Side-chain swaps in a minibinder against a DUF2147 protein

The target was a DUF2147 domain-containing protein from Acetobacteraceae.

Target sequence: MHALTADNFRRATFALFALAAADVSSASAQQEVANATPTAAPLDPGTLGGLWLSEKHDGVFSIRSCGDTICGALVGMQYDGPEIPRGKHGQSECGLTMLTDFRPGDDASGRWEGHILDPDSDKTYDAQIWSPRPNVMKLRGYVGIPLFGQTQTWTRYSGPIGAACKLPENP

Starting binder: SNIVRFNNDPNDDSYTVEELEKVIIDKIEYLEENIDDLSDEEIKILLEMIKKFAERLKEKREEDRRRR

This is the structural model for those sequences.
Amino acid sequence: MHALTADNFRRATFALFALAAADVSSASAQQEVANATPTAAPLDPGTLGGLWLSEKHDGVFSIRSCGDTICGALVGMQYDGPEIPRGKHGQSECGLTMLTDFRPGDDASGRWEGHILDPDSDKTYDAQIWSPRPNVMKLRGYVGIPLFGQTQTWTRYSGPIGAACKLPENP
Amino acid sequence: SNIVRFNNDPNDDSYTVEELEKVIIDKIEYLEENIDDLSDEEIKILLEMIKKFAERLKEKREEDRRRR
Repeated sequence: MHALTADNFRRATFALFALAAADVSSASAQQEVANATPTAAPLDPGTLGGLWLSEKHDGVFSIRSCGDTICGALVGMQYDGPEIPRGKHGQSECGLTMLTDFRPGDDASGRWEGHILDPDSDKTYDAQIWSPRPNVMKLRGYVGIPLFGQTQTWTRYSGPIGAACKLPENP
Repeated sequence: SNIVRFNNDPNDDSYTVEELEKVIIDKIEYLEENIDDLSDEEIKILLEMIKKFAERLKEKREEDRRRR
């Protein structure tokens, strides 16, 4: 009853070696982080991050951290034919950064303030974004003050995005 | 693409009836949401803008009837 089977002894030995290998990998990652020059943490978009379907269902935006600000790129579009829509300067709209420099506003409203580009006119609007409830984002674009704006309602997107940013017909 | 359009010119010929109605509703909702924080001058500006868009909506509905 004291004789260990060779099978039981080898399994215990392999488990110990496997744990030791994992420890070496973890230690290397921790040392590399400890030696790195400190960098400021990126600004967290919170509930505004991720994919958003525009009000007319003709665009999907990916909102993410962009260092000290939040930005958003057009990653889905409704269009006919094989040619990707282009902005005023011939630039592809697929993957185009259109929301820029968003930061939390100075008040307790929960609104973030930044800019939104219209690539067809090359015009940039001042903008506010906020999420009044789960899976809903409001976007108010304006010139000067918010009074001179219009608000769109965008909804969380979880559907497919095809090659060349092509959205399905009914996203 | 027309995703980013925040035009406030009631005389823009590209507005549809539905778009004019939405602009009017947006301004009414803005007034309702902010009425306690708006100055008397700002409220007057909003009311005048609503009036101008409503006049344009009336003209556009008449134009659309003549084309049907």

All structures and outcomes described here were computed by a prediction model rather than measured, and may not reflect real binding.

The first candidate was D26Y/L46Y. Asp26, on the binder's first helix, formed a salt bridge with target Arg140 and a hydrogen bond to the Thr151 backbone, while Leu46, on its second helix, rested on target Leu147. The predicted outcome was a large loss of affinity. Tyr46 still reached Leu147, but Tyr26 only leaned on target Gln150. Losing the aspartate's polar anchoring probably hurt, though the extra bulk at 46 may have contributed.

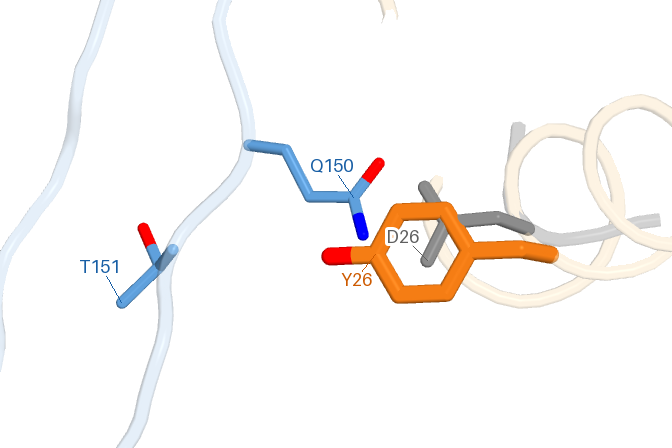
D26Y beside target Gln150 and Thr151, with the old binder laid onto the new pose (old side chain gray, new orange, target blue). In every panel, a dashed line is a polar contact in that particular model; only those that persist from model to model count as bonds in the text.

In Y30H/L38Q, the original Tyr30 lay against target Arg140, Pro146 and Leu147, and the binder's loop residue Leu38 only grazed Leu147. The pair was predicted to weaken binding. Gln38 settled against Leu147, but His30 lost Pro146, suggesting that the smaller, more polar ring covered this patch less well.

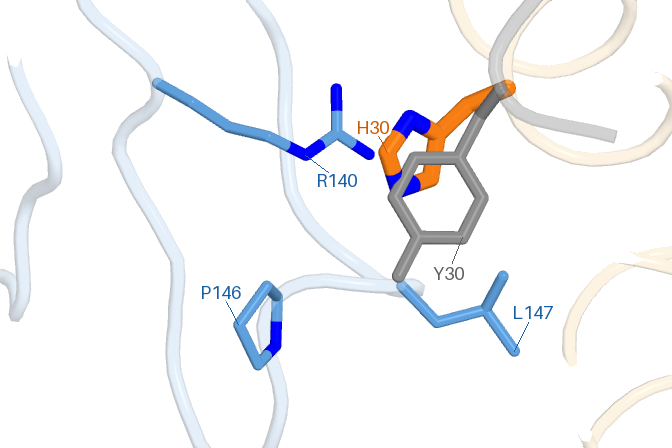
Y30H with target Arg140, Pro146 and Leu147.

E42Q/I45E changed the second helix, where Glu42 touched target Leu147 and Ile45 touched target Phe148. This candidate underperformed the reference, the best design so far, in modelled binding. Gln42 kept its contact, whereas Glu45 hardly reached the target. A carboxylate was probably a poor substitute for isoleucine beside those hydrophobic side chains.

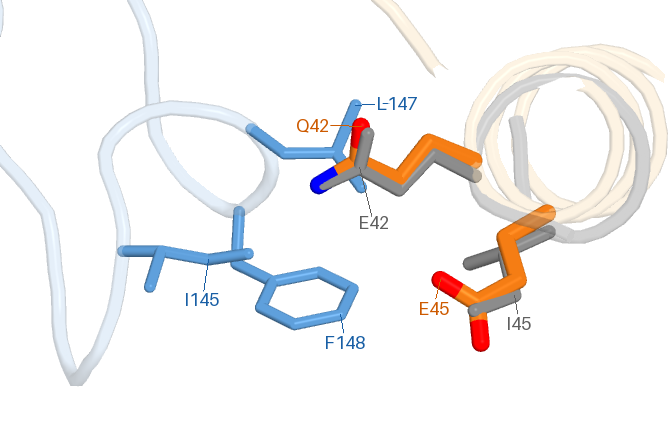
E42Q/I45E near target Ile145, Leu147 and Phe148.

Next came I3R/R5Y/I45Q. In the binder's N-terminal loop, Ile3 sat against target Asp58, Phe61 and Leu74 and made a backbone hydrogen bond to Gln152. Binder Arg5 brushed target Gln150, and Ile45 met target Phe148. The variant was dropped, with far weaker predicted binding. Arg3 gained a salt bridge to target Glu93 but lost Phe61 and Gln152, and Tyr5 and Gln45 made only glancing contact. The new charge pair apparently could not repay the lost hydrophobic packing.

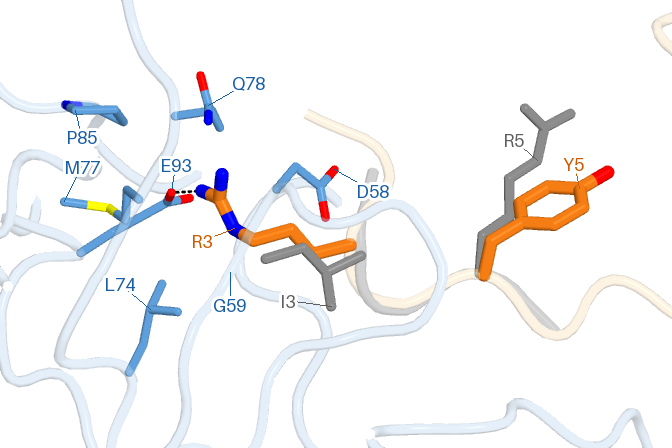
I3R/R5Y with target residues including Asp58, Leu74, Met77 and Glu93.

I3L/F6I/L46K revisited binder Ile3 and Leu46, on target Phe61 and Leu147 respectively, and replaced Phe6, which nestled among target Tyr125, Leu139, Gly141, Gln150 and Gln152. In the prediction it performed far worse than the reference. Leu3 traded Phe61 for target Met98, Ile6 lost Leu139 and both glutamines, and Lys46 brought a positive charge near target Arg140. Poorer filling and repulsion were both plausible causes.

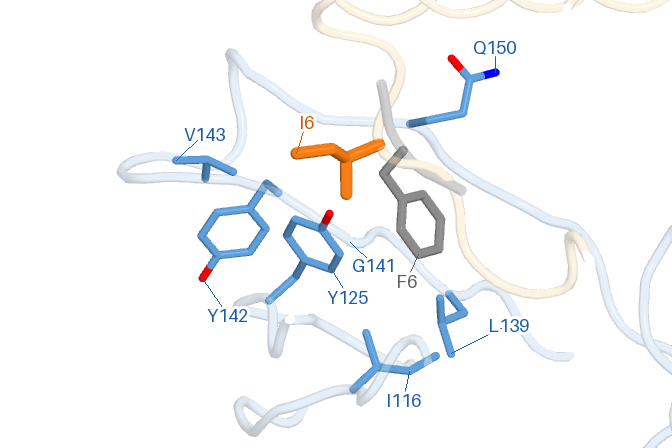
F6I among target residues including Tyr125, Leu139, Gly141 and Val143.

N7Y/V23T altered two neighbours of target Gln150: binder Asn7 bonded to it through the backbone, and Val23, on the first helix, scarcely reached it. The predicted outcome was essentially unchanged affinity, and the reference stayed. Tyr7 added packing and Thr23 a hydrogen bond at Gln150, perhaps offset by binder Ile3 losing its bond to target Gln152.

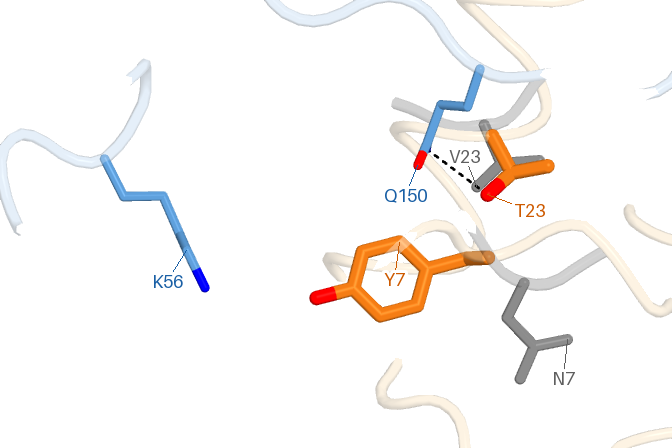
N7Y/V23T with target Lys56 and Gln150.

V23T/M49W paired the same swap beside Gln150 with one at Met49, a second-helix residue resting on target Phe148. This combination was computed to weaken binding. Thr23 again bonded to Gln150 and Trp49 stayed on Phe148, while binder Val4 lost target Tyr125. Since V23T had been tolerated in other company, the bulky tryptophan was the likelier cause.

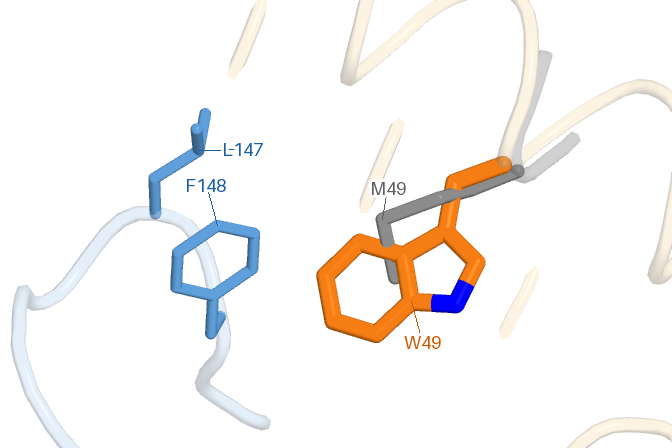
M49W beside target Leu147 and Phe148.

In V4L/K22R, the original Val4 touched target Met98, Ile116, Asp118 and Tyr125, and Lys22, on the binder's first helix, engaged target Glu55 and the Thr151 backbone. This candidate outperformed the reference in predicted binding and replaced it. Arg22 kept the lysine's interactions. Leu4 gave up Asp118 and Tyr125 but reached target Phe61 and Trp154, so its longer side chain probably filled a hydrophobic pocket more fully.

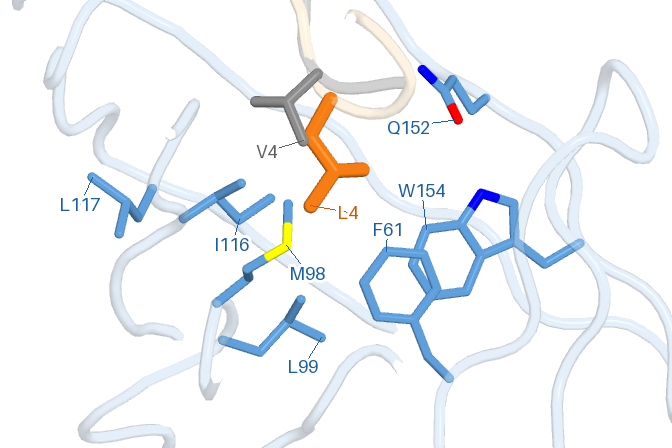
V4L among target residues including Phe61, Met98, Ile116 and Trp154.

On that background came N8F/R22K/V23A. Binder Asn8 bonded to the backbone of target Phe148, Arg22 paired with target Glu55, and Val23 now lay against target Gln150. The variant brought no real gain or loss in expected binding and was not kept. Phe8 spread over target Tyr125, Gly141, Tyr142, Val143 and Gly149, and Lys22 held the salt bridge. However, Ala23 nearly lost Gln150 and binder Phe6 lost Tyr125, which may have cancelled the added packing.

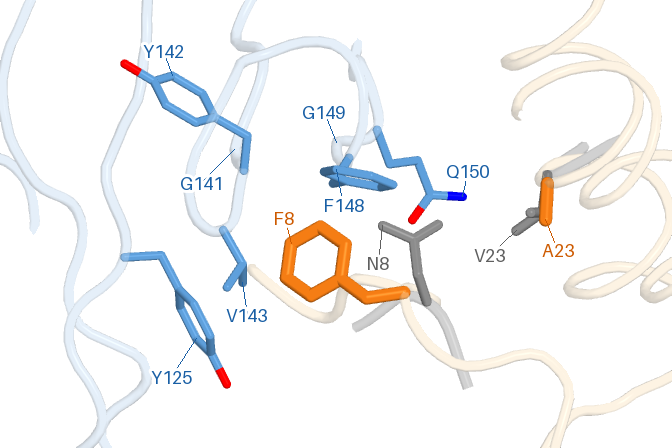
N8F/V23A with target residues including Tyr125, Tyr142, Val143 and Gln150.

L4V/N8L/M49Q removed the leucine from the pocket at target Trp154, along with Asn8 and Met49, both partners of target Phe148. Its modelled binding was worse than the reference's. Leu8 found packing around target Tyr125 and Tyr142, but Val4 reached neither Phe61 nor Trp154, and Gln49 made no lasting contact. Lost hydrophobic contact at either site could explain the decline.

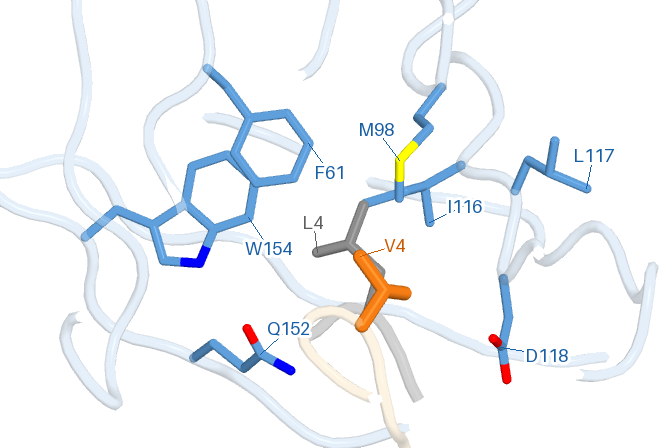
L4V with target residues including Phe61, Asp118 and Trp154.

L4V/N7Y/L46Q shortened the same pocket residue and changed Asn7, at target Gln150, and Leu46, on target Leu147. The predicted outcome was a large fall in affinity. Val4 kept Phe61 this time but again missed Trp154, while Tyr7 and Gln46 retained their partners. An underfilled pocket and a polar amide against Leu147 may have compounded each other.

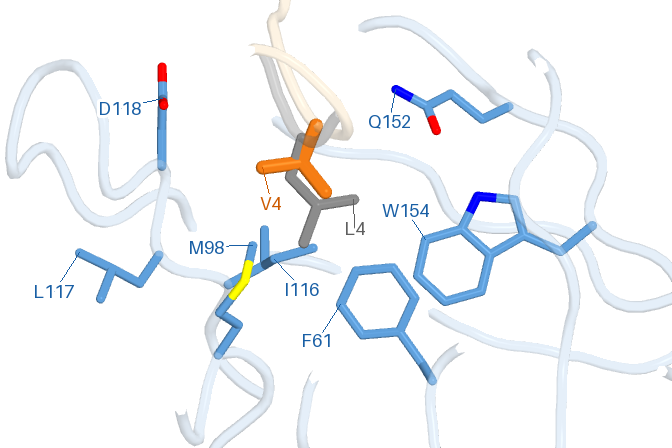
L4V near target residues including Met98, Ile116 and Trp154.

Y30L/L46P changed two binder residues that shared target Leu147, with Tyr30 also covering Arg140 and Pro146. It was predicted to weaken binding sharply. Both new residues touched Leu147, but Leu30 lost Pro146, and binder Asp26 lost its salt bridge to Arg140. Proline lacks a backbone NH and may also have strained the second helix.

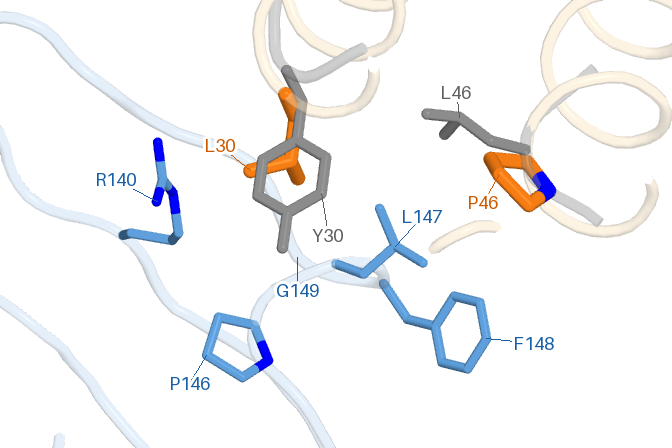
Y30L/L46P beside target Arg140 and Pro146 through Gly149.

In S1Y/F6W/Y30E, the original Ser1 hydrogen-bonded to target Glu93 and Asp120, Phe6 filled the site by target Leu139, and Tyr30 lay over target Arg140 and Leu147. This candidate fell far below the reference in predicted binding. It could not be placed reliably on the target, so no contacts explain the result.

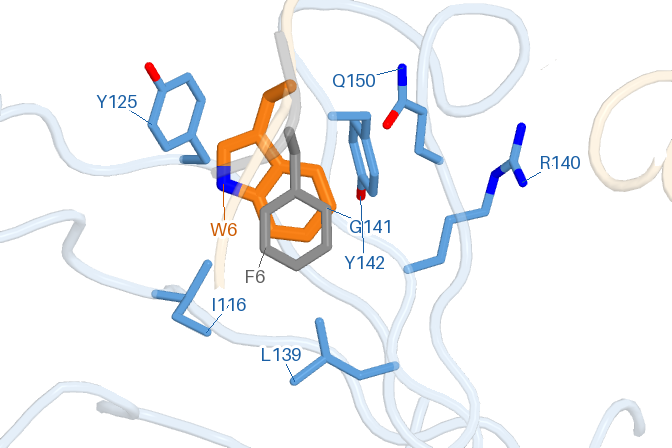
F6W with target residues including Ile116, Tyr125 and Leu139.

F6H/D26E altered the same phenylalanine by target Leu139 and the aspartate paired with target Arg140. The variant was discarded, with much poorer computed binding. Glu26 preserved the salt bridge and added a hydrogen bond to target Thr151, whereas His6 held no stable contact. That pointed to position 6, where a polar imidazole seemed unable to replace the phenyl ring.

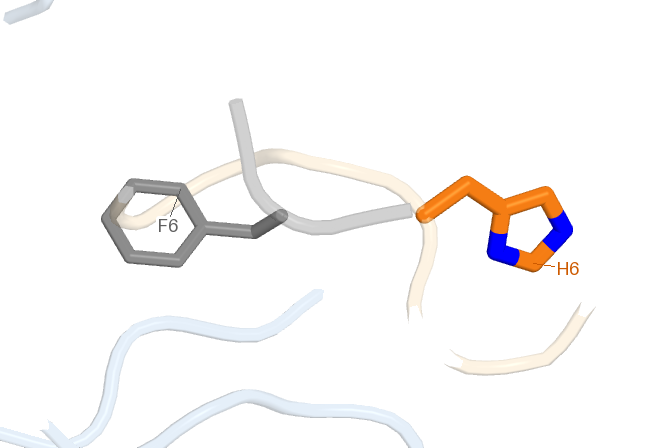
F6H, with the old binder laid onto the new pose and no target residue close enough to draw.

N2M/E42D involved binder Asn2, whose backbone bonded to target Asp120, and Glu42, which leaned on target Leu147. It was expected to bind less well than the reference. Both contacts survived, leaving no clear local explanation, although binder Tyr15 and Val23 let go of target Gln150.

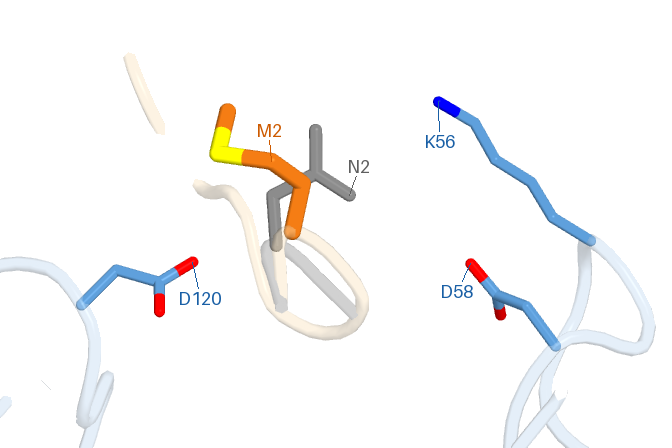
N2M near target Lys56, Asp58 and Asp120.

S1M/N2S changed the binder's tip, where both backbones bonded to target Asp120 and Ser1 also held target Glu93. The predicted outcome was a loss of affinity. Met1 reached target Met77 and Pro85 but released Glu93, and binder Asn7, Tyr15 and Val23 lost interactions with target Gln150. Those contacts may have been worth more than the methionine's packing.

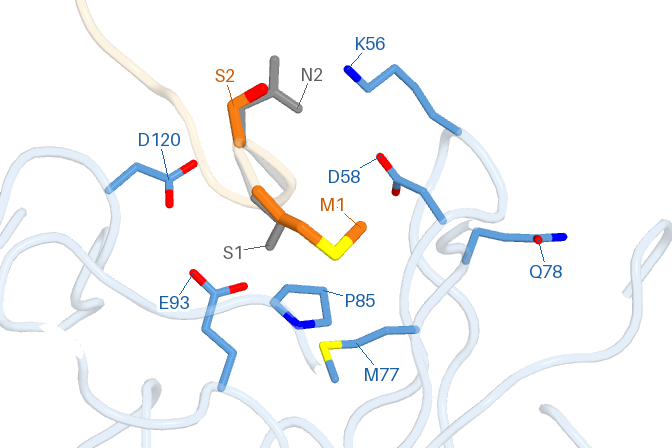
S1M/N2S with target residues including Met77, Pro85, Glu93 and Asp120.

R22Q/Y30R replaced the arginine paired with target Glu55 and the tyrosine lying on target Arg140. It was predicted to weaken binding greatly. No trustworthy pose emerged, so blaming a lost salt bridge or repulsion from Arg140 remains conjecture.

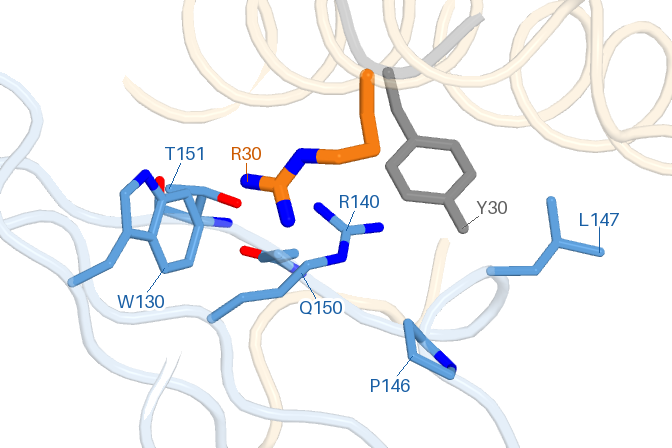
Y30R laid onto the earlier design's pose, near target residues including Arg140, Pro146 and Leu147.

In N7S/N8D/E19D, the binder's Asn7 had a backbone bond to target Gln150, Asn8 bonded to the target Phe148 backbone, and Glu19, on the first helix, paired with target Lys56. This candidate surpassed the reference in modelled binding and took its place. Ser7 added a backbone bond to target Tyr125, Asp8 rested against Phe148, and Asp19 kept the salt bridge. The loop may have seated better, despite binder Arg5 approaching the like-charged Lys56, but no swap was isolated.

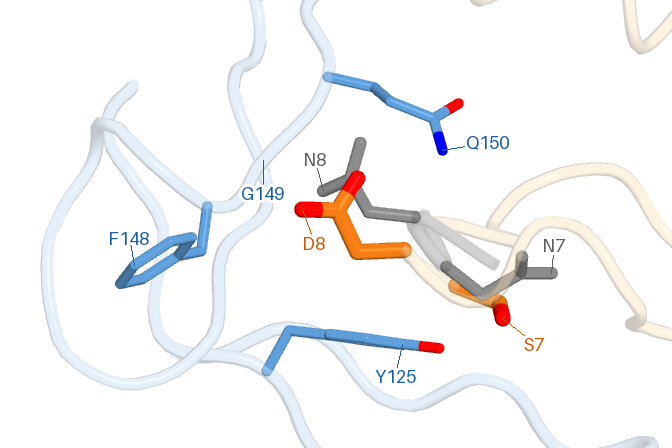
N7S/N8D with target Tyr125, Phe148, Gly149 and Gln150.

S7D/D8L/E42W then changed Ser7, at target Tyr125 and Gln150, Asp8, on target Phe148, and Glu42, on target Leu147. The variant was set aside, with weaker predicted binding. Asp7 gained a salt bridge to target Lys123, and Leu8 and Trp42 both packed more widely. These gains do not explain the decline, which might reflect binder Lys27 nearing target Arg140, or hydrogen bonds lost by binder Tyr15 and Arg22.

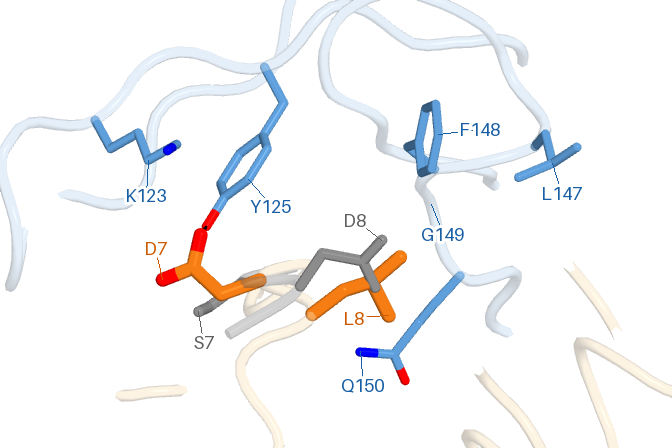
S7D/D8L with target residues including Lys123, Tyr125 and Phe148.

The best design overall was V4L/N7S/N8D/E19D/K22R, predicted to bind far better than the start, with a confidently modelled interface.

Final binder: SNILRFSDDPNDDSYTVEDLERVIIDKIEYLEENIDDLSDEEIKILLEMIKKFAERLKEKREEDRRRR

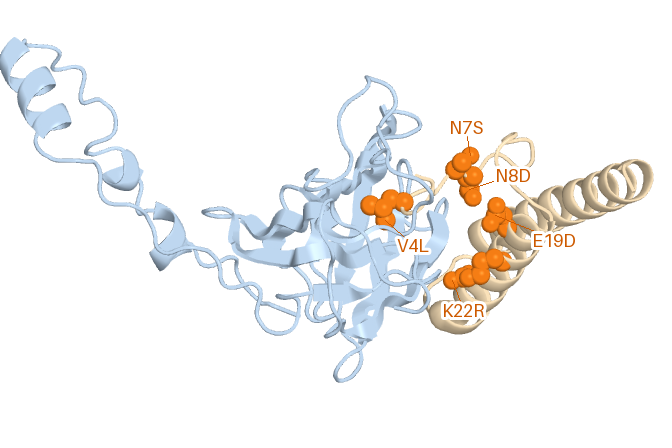
The final complex, with the target pale blue, the binder pale orange and side chains that differ from the start as orange spheres.

The predictions favored a binder whose N-terminal loop laid hydrophobic side chains on the target's strands: isoleucine at 3 against target Phe61 and Leu74, leucine at 4 reaching target Trp154, and phenylalanine at 6 by target Leu139. Small polar residues at 1, 7 and 8 accompanied them. On the first helix, they favored complementary charges, with an acid at 19 for target Lys56, arginine or lysine at 22 for target Glu55 and aspartate at 26 for target Arg140, followed by tyrosine at 30. On the second helix, the binder's Ile45, Leu46 and Met49 supplied medium-sized nonpolar cover for target Leu147 and Phe148, with Glu42 alongside.

Because swaps always came in groups, these preferences are inferences. Even so, the predictions argued against replacing the binder's Phe6 or Tyr30, shortening Leu4, or putting polar residues, large aromatics or proline in the second helix's nonpolar patch. Extra contacts at the edges generally brought no predicted benefit when established ones were lost.